User: The target is a nucleoside 2-deoxyribosyltransferase from Candidatus Dojkabacteria, possibly just one domain: MKIYFAHSTAFDYQEEYYNPIHSASWSKDFELVFPHEHNAGLYDSQGEMRSFDLVVAEVSYPSTGLGIELGWANSIGIPILCIYKKRH

The starting binder is a nanobody: QVQLQESGGGLVQPGGSLRLSCAASGDGFEDLSMGWYRQAPGHQRELVAVKFGDVLSFYTESVKGRFTISRDNARKMVYLQMNSLKPEDTAVYYCNAIRFAYPNTPLKIYEYWGQGTQVTVSS

In silico complex, binder last:
Amino acid sequence: MKIYFAHSTAFDYQEEYYNPIHSASWSKDFELVFPHEHNAGLYDSQGEMRSFDLVVAEVSYPSTGLGIELGWANSIGIPILCIYKKRH
Amino acid sequence: QVQLQESGGGLVQPGGSLRLSCAASGDGFEDLSMGWYRQAPGHQRELVAVKFGDVLSFYTESVKGRFTISRDNARKMVYLQMNSLKPEDTAVYYCNAIRFAYPNTPLKIYEYWGQGTQVTVSS
């Protein structure tokens, strides 16, 4: 199972998003795709979107780029699970 | 804190069916992604099926078309319907739950496990 972790760049996504996911024992059962760990800054999510079984999207920090990626996933029927910061 | 309790295991003949149930207690059931793992004697625990919220059901290849995971949010239950059972499906089946949470930064991933229910497929 291949999971794409979508997010904006408007926060410390390495510390706040990537690192906790990598540390969880749950994540060892899946193939994890992080757009900013595998490339020298550019990842072709549009070209690879059909290969993902699930998109997990951190949506606390909206951006045009994130909106476009979620639009692609939705248009081809890739399921999206949104997570976000909750108020106290 | 979430607690998980499995039920519905038992002895069944090859080709038979069982339905496993997992009762969740505690707050925030709607935010859980829930699944089933199994462990046969002398083997590592393996993923069987997972329900990511209400958006995706995923199955390991050996159970596709035979097993169905489902969820009842009102009763805080997840189910595994197991059809066309084979001797190789014999294992202890564990309910699992995952929560992606932001109580503070960074993200936290909480994992919860049940104690397991035995499924035995034998003639």
């Amino acid at each position: 199972m291949k999971i794409y972790f979508a997010h904006s760049t408007a926060f410390d996504y390495q510390e706040e998003y990537y690192n906790p996911i990598h540390s969880a024992s749950w994540s060892k059962d899946f193939e994890l795709v992080f757009p900013h760990e595998h490339n020298a800054g550019l990842y072709d999510s549009q070209g690879e979107m059909r290969s993902f079984d699930l998109v997990v999207a951190e949506v606390s920090y909206p951006s045009t780029g994130l909106g476009i990626e979620l639009g692609w996933a939705n248009s081809i029927g890739i399921p999206i699970l949104c997570i976000y910061k909750k108020r106290h | 804190q979430v607690q998980l309790q499995e039920s519905g295991g038992g002895l069944v003949q090859p080709g038979g069916s069982l339905r496993l149930s997992c009762a969740a207690s505690g707050d925030g059931f709607e935010d859980l992604s829930m699944g089933w793992y199994r462990q046969a004697p002398g083997h590592q625990r393996e993923l069987v099926a997972v329900k990511f919220g209400d958006v995706l059901s995923f199955y390991t290849e050996s159970v596709k078309g035979r097993f169905t995971i489902s969820r009842d949010n009102a009763r805080k239950m997840v189910y595994l319907q197991m059809n066309s059972l084979k001797p190789e499906d014999t294992a202890v089946y564990y309910c699992n739950a995952i929560r992606f949470a932001y109580p503070n930064t960074p993200l936290k991933i909480y994992e919860y496990w049940g104690q397991g229910t035995q499924v035995t497929v034998s003639s």

Where do they meet?

Expert: The site includes the target's helical residues Glu16, Tyr17, Pro20, Ile21 and Trp26, strand residues Leu54, Leu81 and Ile83, and loop residues such as Met1, Pro79 and Lys85. The nanobody approaches mainly through CDR2 and CDR3, and numbering is sequential along each chain, not an antibody scheme. All structures and binding effects here are computed predictions, with no experimental measurement behind them.

User: What happens on changing the binder's phenylalanine 52 to tyrosine?

Expert: This replacement is predicted to be strongly beneficial. In CDR2, Phe52 touches the target's Met1, Trp26, Phe30 and Leu54. Tyrosine gives up the last two but adds a hydrogen bond to Trp26. Elsewhere, the binder's Val50 shifts from Phe30 to Met1, Phe58 reaches Asp53, Ile109 reaches Trp26, and Asp31 loses its salt bridge to Lys86. The hydroxyl plausibly anchors the ring and helps its neighbors settle. This variant becomes the current lead.

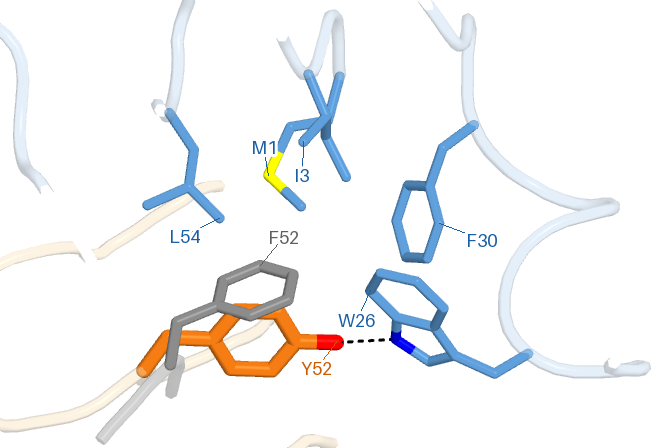
Phenylalanine 52 to tyrosine, with the old side chain gray, the new one orange, and the target's Met1, Ile3, Trp26, Phe30 and Leu54 blue. Dashes in these pictures mark polar contacts in a single prediction; a bond that most other predictions lack is treated as absent in the text.

User: And leucine 107 to isoleucine, in CDR3?

Expert: The calculation strongly disfavors it. Leu107 makes a backbone hydrogen bond with the target's Glu16 and nestles among Tyr17, Pro20, Ile21 and Ile83. Isoleucine keeps the bond but loses Tyr17 and Ile21, and a contact gained between the binder's Tyr37 and the target's Asp29 does not compensate. The side chains are isomers, so shape is the likely cause: branching nearer the backbone fills this hydrophobic patch less well.

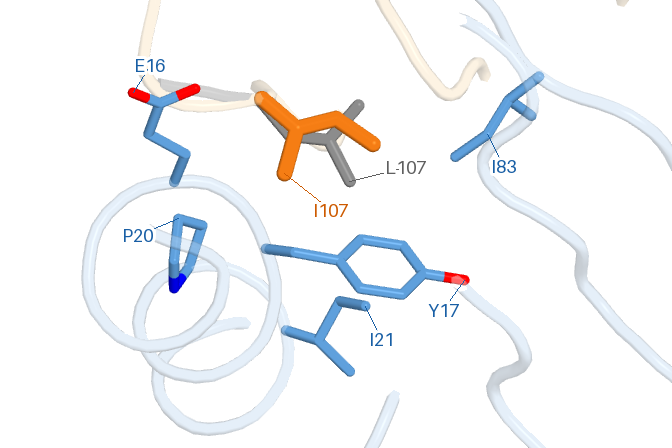
Leucine 107 to isoleucine, beside the target's Glu16, Tyr17, Pro20, Ile21 and Ile83.

User: What about leucine 56 to isoleucine, in CDR2?

Expert: That variant is expected to be a weaker binder than the current lead. Leu56 spans the target's Met1, Leu54 and Pro79, whereas isoleucine reaches only Pro79. The binder's Val50 also leaves Met1, and Tyr52 loses both its hydrogen bond and its packing with Trp26. Bulk farther from the backbone seems necessary to span this surface, so leucine stays.

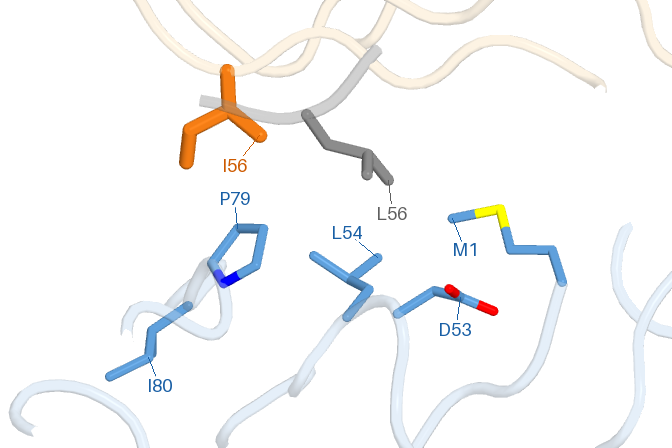
Leucine 56 to isoleucine, with the target's Met1, Asp53, Leu54, Pro79 and Ile80.

User: How does phenylalanine 58 to leucine fare?

Expert: It is predicted to be deleterious. Either side chain at this CDR2 position touches the target's Met1 and Asp53, so the direct contacts do not explain it. The binder's Tyr37 gains contact with Asp29 and Leu47 with Met1, but Val50 loses Met1 and Tyr52 again parts from Trp26. A broad aromatic ring may help hold CDR2 in position, and the lead keeps phenylalanine.

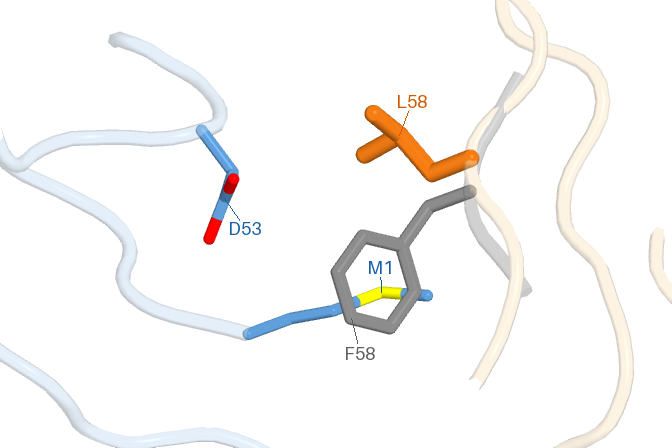
Phenylalanine 58 to leucine, next to the target's Met1 and Asp53.

User: What does proline 106 to valine do?

Expert: The calculation favors this one. Pro106, in CDR3, rests against the target's Glu16 and Pro20, and valine in this model touches only Glu16. However, the binder's neighboring Thr105 trades its contact with Glu16 for a backbone hydrogen bond to the target's Lys85. Proline's ring restricts the backbone, so removing it may let the loop adopt a better path. The current lead now carries Tyr52 and Val106.

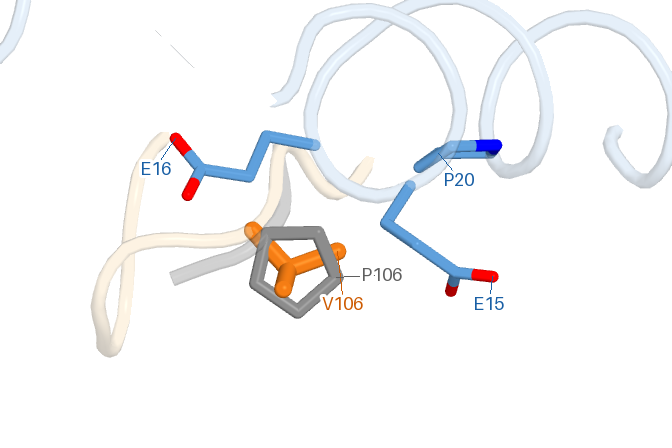
Proline 106 to valine, near the target's Glu15, Glu16 and Pro20.

User: And serine 33 to histidine, in CDR1?

Expert: A stronger binder is expected. Ser33 only grazes the target's Leu81, while the larger histidine ring lies against it. The binder's Tyr52 also gains contact with Leu81, as Phe100 loses it. Histidine probably fills space that serine leaves open over this hydrophobic strand residue. His33 joins Tyr52 and Val106 in the current lead.

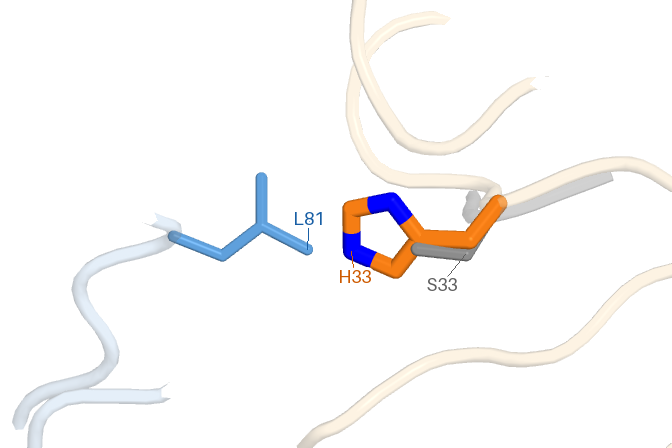
Serine 33 to histidine, beside the target's Leu81.

User: What is the effect of threonine 105 to glutamate?

Expert: It is predicted to be neutral. Glutamate preserves this CDR3 position's backbone hydrogen bond to the target's Lys85, and adds packing and a salt bridge with the same lysine. Exposed charge pairs often yield little because water already solvates both partners well, which may be the case here. Threonine stays.

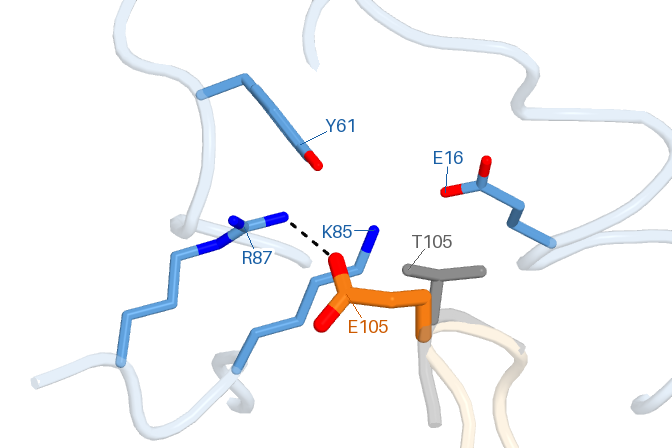
Threonine 105 to glutamate, with the target's Glu16, Tyr61, Lys85 and Arg87.

User: What about valine 106 to histidine?

Expert: The calculation neither favors nor disfavors it. In the current lead's model, Val106 touches the target's Pro20 as well as Glu16. Histidine keeps Glu16 and exchanges Pro20 for contact and a hydrogen bond with Glu15. That looks like an even trade, and it fits the idea that the earlier gain comes from removing proline. Valine remains.

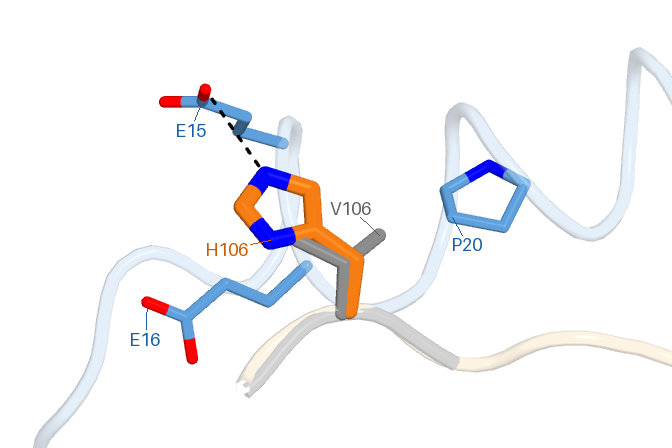
Valine 106 to histidine, near the target's Glu15, Glu16 and Pro20.

User: How does isoleucine 98 to tryptophan turn out?

Expert: This variant is expected to be a much weaker binder. Both side chains at this CDR3 position meet the target's Trp26, but with tryptophan the binder's Tyr52 loses its hydrogen bond and packing there. Val50 also loses Met1, although Phe100 regains Leu81. The bulky indole probably crowds the residues gathered around Trp26, so the replacement is not carried forward.

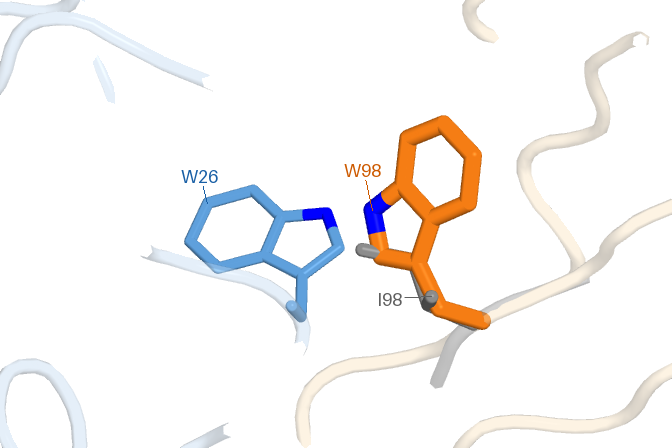
Isoleucine 98 to tryptophan, beside the target's Trp26.

User: And isoleucine 98 to valine?

Expert: Here the prediction is neutral. Valine is one carbon smaller and still touches the target's Trp26, with no contacts changing elsewhere. A compact aliphatic side chain appears sufficient at this position. With nothing gained, the lead retains isoleucine.

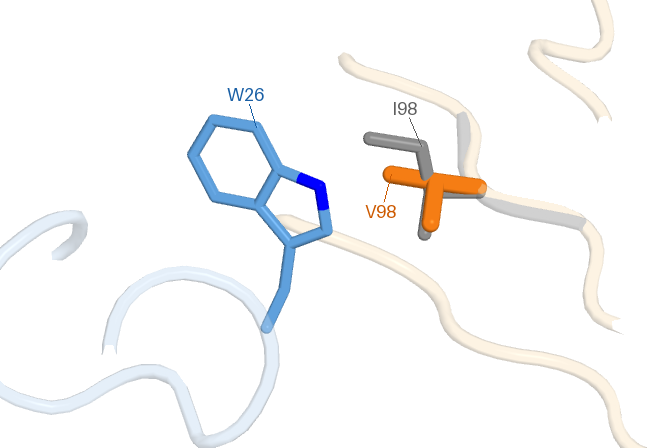
Isoleucine 98 to valine, beside the target's Trp26.

User: What comes of phenylalanine 58 to tryptophan?

Expert: Predicted binding is about the same. Tryptophan covers the target's Met1 and Asp53 as phenylalanine does, and the only loss is packing between the binder's Glu111 and the target's Ser25. Taken with the leucine variant, this suggests that an aromatic face matters here and extra size adds nothing. Phe58 stays.

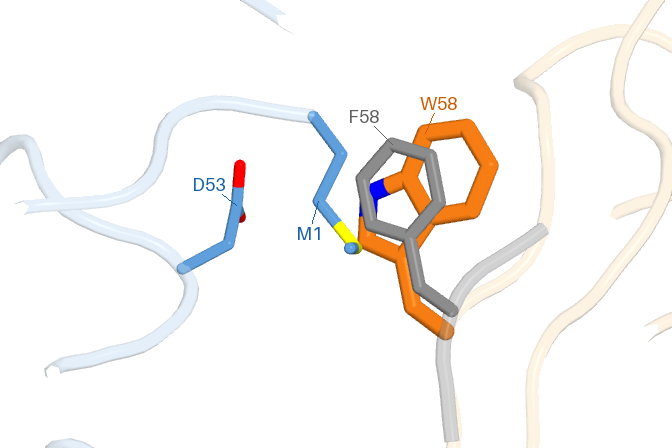
Phenylalanine 58 to tryptophan, next to the target's Met1 and Asp53.

User: What about threonine 105 to proline?

Expert: That replacement is predicted to be neutral. The backbone hydrogen bond to the target's Lys85 survives. Since proline has no amide hydrogen to donate, the binder presumably makes this bond through its carbonyl oxygen. The loop seems to accept a ring here more readily than at position 106, but the lead is unchanged.

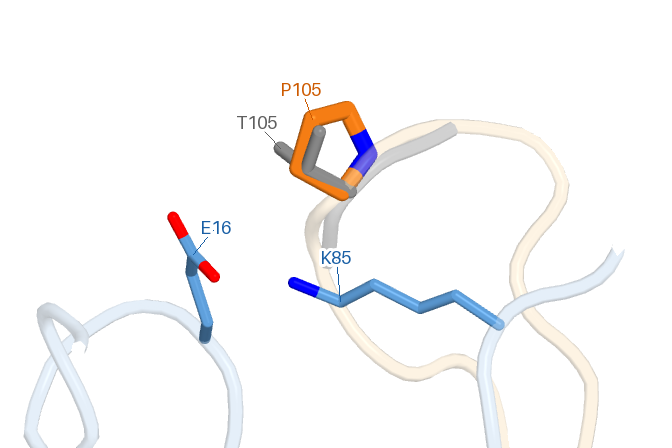
Threonine 105 to proline, with the target's Glu16 and Lys85.

User: And threonine 105 to serine?

Expert: It is expected to be neither a stronger nor a weaker binder. Serine lacks threonine's methyl group yet makes the same backbone bond to the target's Lys85. The methyl apparently contributes little, and the lead stays as it is.

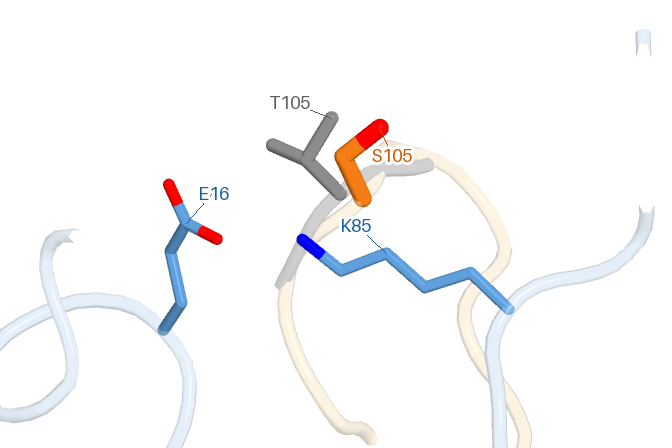
Threonine 105 to serine, with the target's Glu16 and Lys85.

User: What happens with isoleucine 109 to lysine?

Expert: It is predicted to be severely deleterious. Ile109, in CDR3, sits against the target's Ile21, Ala24 and Trp26. With lysine, the calculation cannot place the binder reliably, so there are no new contacts to interpret. A likely reason is the cost of putting a charge against this nonpolar surface. Isoleucine is retained.

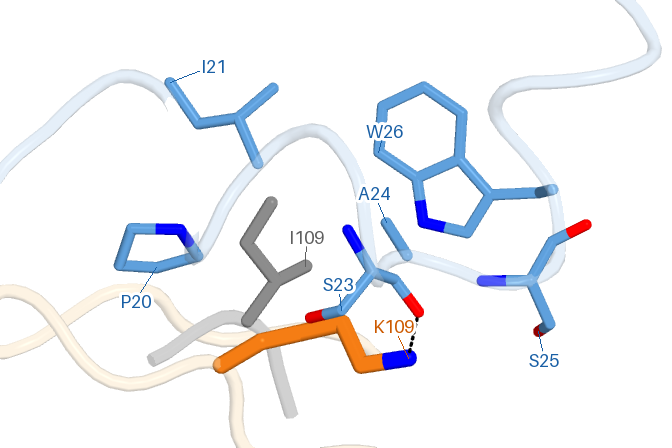
Isoleucine 109 to lysine, with the target's Pro20, Ile21, Ser23, Ala24, Ser25 and Trp26.

User: How about leucine 56 to phenylalanine?

Expert: The calculation treats it as neutral. Phenylalanine keeps leucine's contacts with the target's Met1, Leu54 and Pro79 and adds Asp53. Meanwhile the binder's Tyr52 loses Met1 and Val55 loses Pro79, so gains and losses may cancel. Unlike isoleucine, both leucine and phenylalanine reach across this patch. Leu56 remains in the lead.

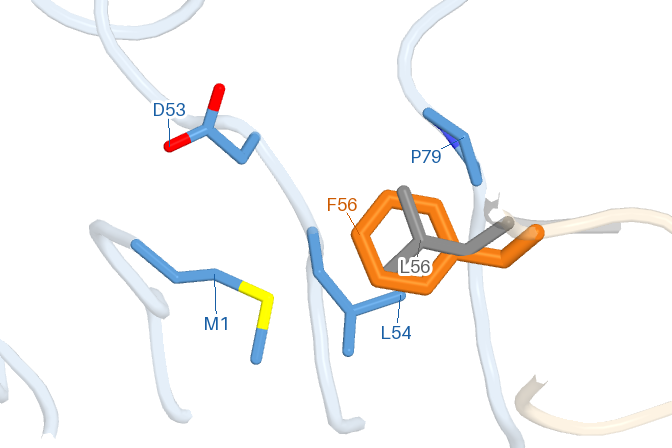
Leucine 56 to phenylalanine, with the target's Met1, Asp53, Leu54 and Pro79.

User: What does tyrosine 102 to aspartate do?

Expert: This replacement is disfavored by the calculation. Tyr102, in CDR3, hydrogen-bonds to the target's Glu58 and leans on Glu58, Tyr84 and Lys85. Aspartate retains only the Lys85 contact, without forming a salt bridge. It is probably too short to stand in for the ring, and its negative charge is a poor match for Glu58. Tyrosine stays.

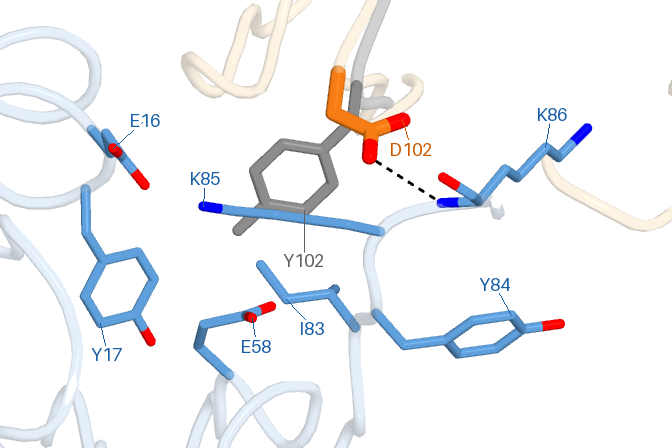
Tyrosine 102 to aspartate, among the target's Glu16, Tyr17, Glu58, Ile83, Tyr84, Lys85 and Lys86.

User: And threonine 105 to glutamine?

Expert: The predicted effect is neutral. Glutamine keeps the backbone hydrogen bond and also lies along the target's Lys85, without apparent benefit. Glutamate, proline, serine and glutamine all fare like threonine, which suggests that this position contributes through its backbone. Thr105 is kept.

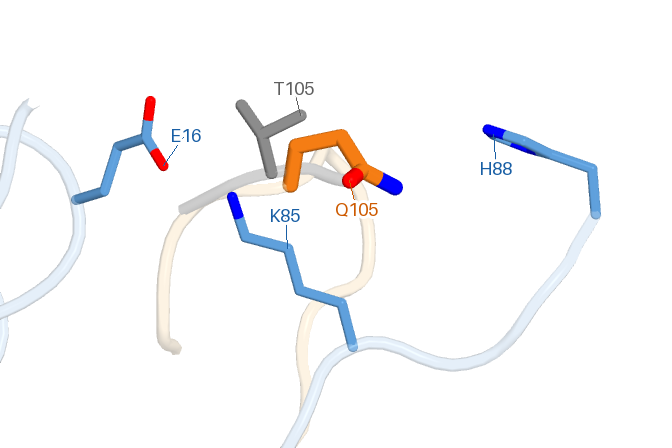
Threonine 105 to glutamine, with the target's Glu16, Lys85 and His88.

User: Which design is best overall?

Expert: It is the lead combining phenylalanine 52 to tyrosine, proline 106 to valine and serine 33 to histidine. Its interface is modelled with confidence, and it is expected to be a much stronger binder than the starting design.

Its sequence is: QVQLQESGGGLVQPGGSLRLSCAASGDGFEDLHMGWYRQAPGHQRELVAVKYGDVLSFYTESVKGRFTISRDNARKMVYLQMNSLKPEDTAVYYCNAIRFAYPNTVLKIYEYWGQGTQVTVSS

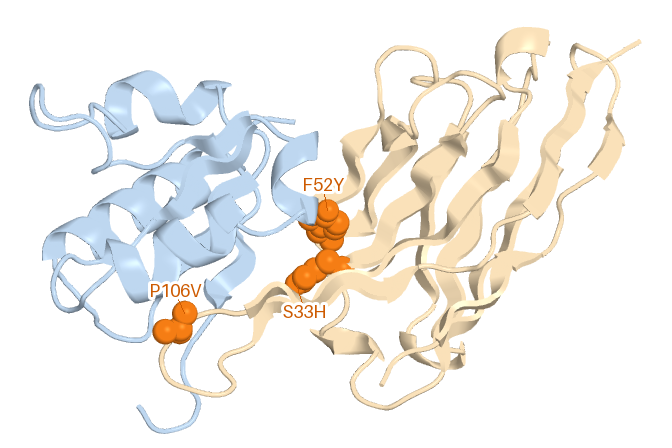
The whole final complex, with the target pale blue, the binder pale orange, and side chains that differ from the start as orange spheres.

User: What does this target want from a binder?

Expert: The predictions favor well-fitted hydrophobic packing with a few hydrogen bonds. Around the target's Trp26, they favor the binder's hydrogen-bonding Tyr52, a compact isoleucine or valine at 98, and nonpolar Ile109. Over the target's Met1 and its neighbors, they favor leucine or phenylalanine at binder position 56 and an aromatic ring at 58. His33 suits the target's Leu81, Leu107 fits the patch around Tyr17 and Ile21, and Tyr102 supplies a ring and a hydrogen bond to Glu58.

Binder position 105 accepts every side chain tried, with its backbone bond to Lys85 intact, and 106 is predicted to do better with valine or histidine than with proline. The calculations argue against isoleucine at 56 or 107, leucine at 58, tryptophan at 98, aspartate at 102 and lysine at 109. They also suggest avoiding changes that pull the binder's Tyr52 away from the target's Trp26, a loss shared by several disfavored variants.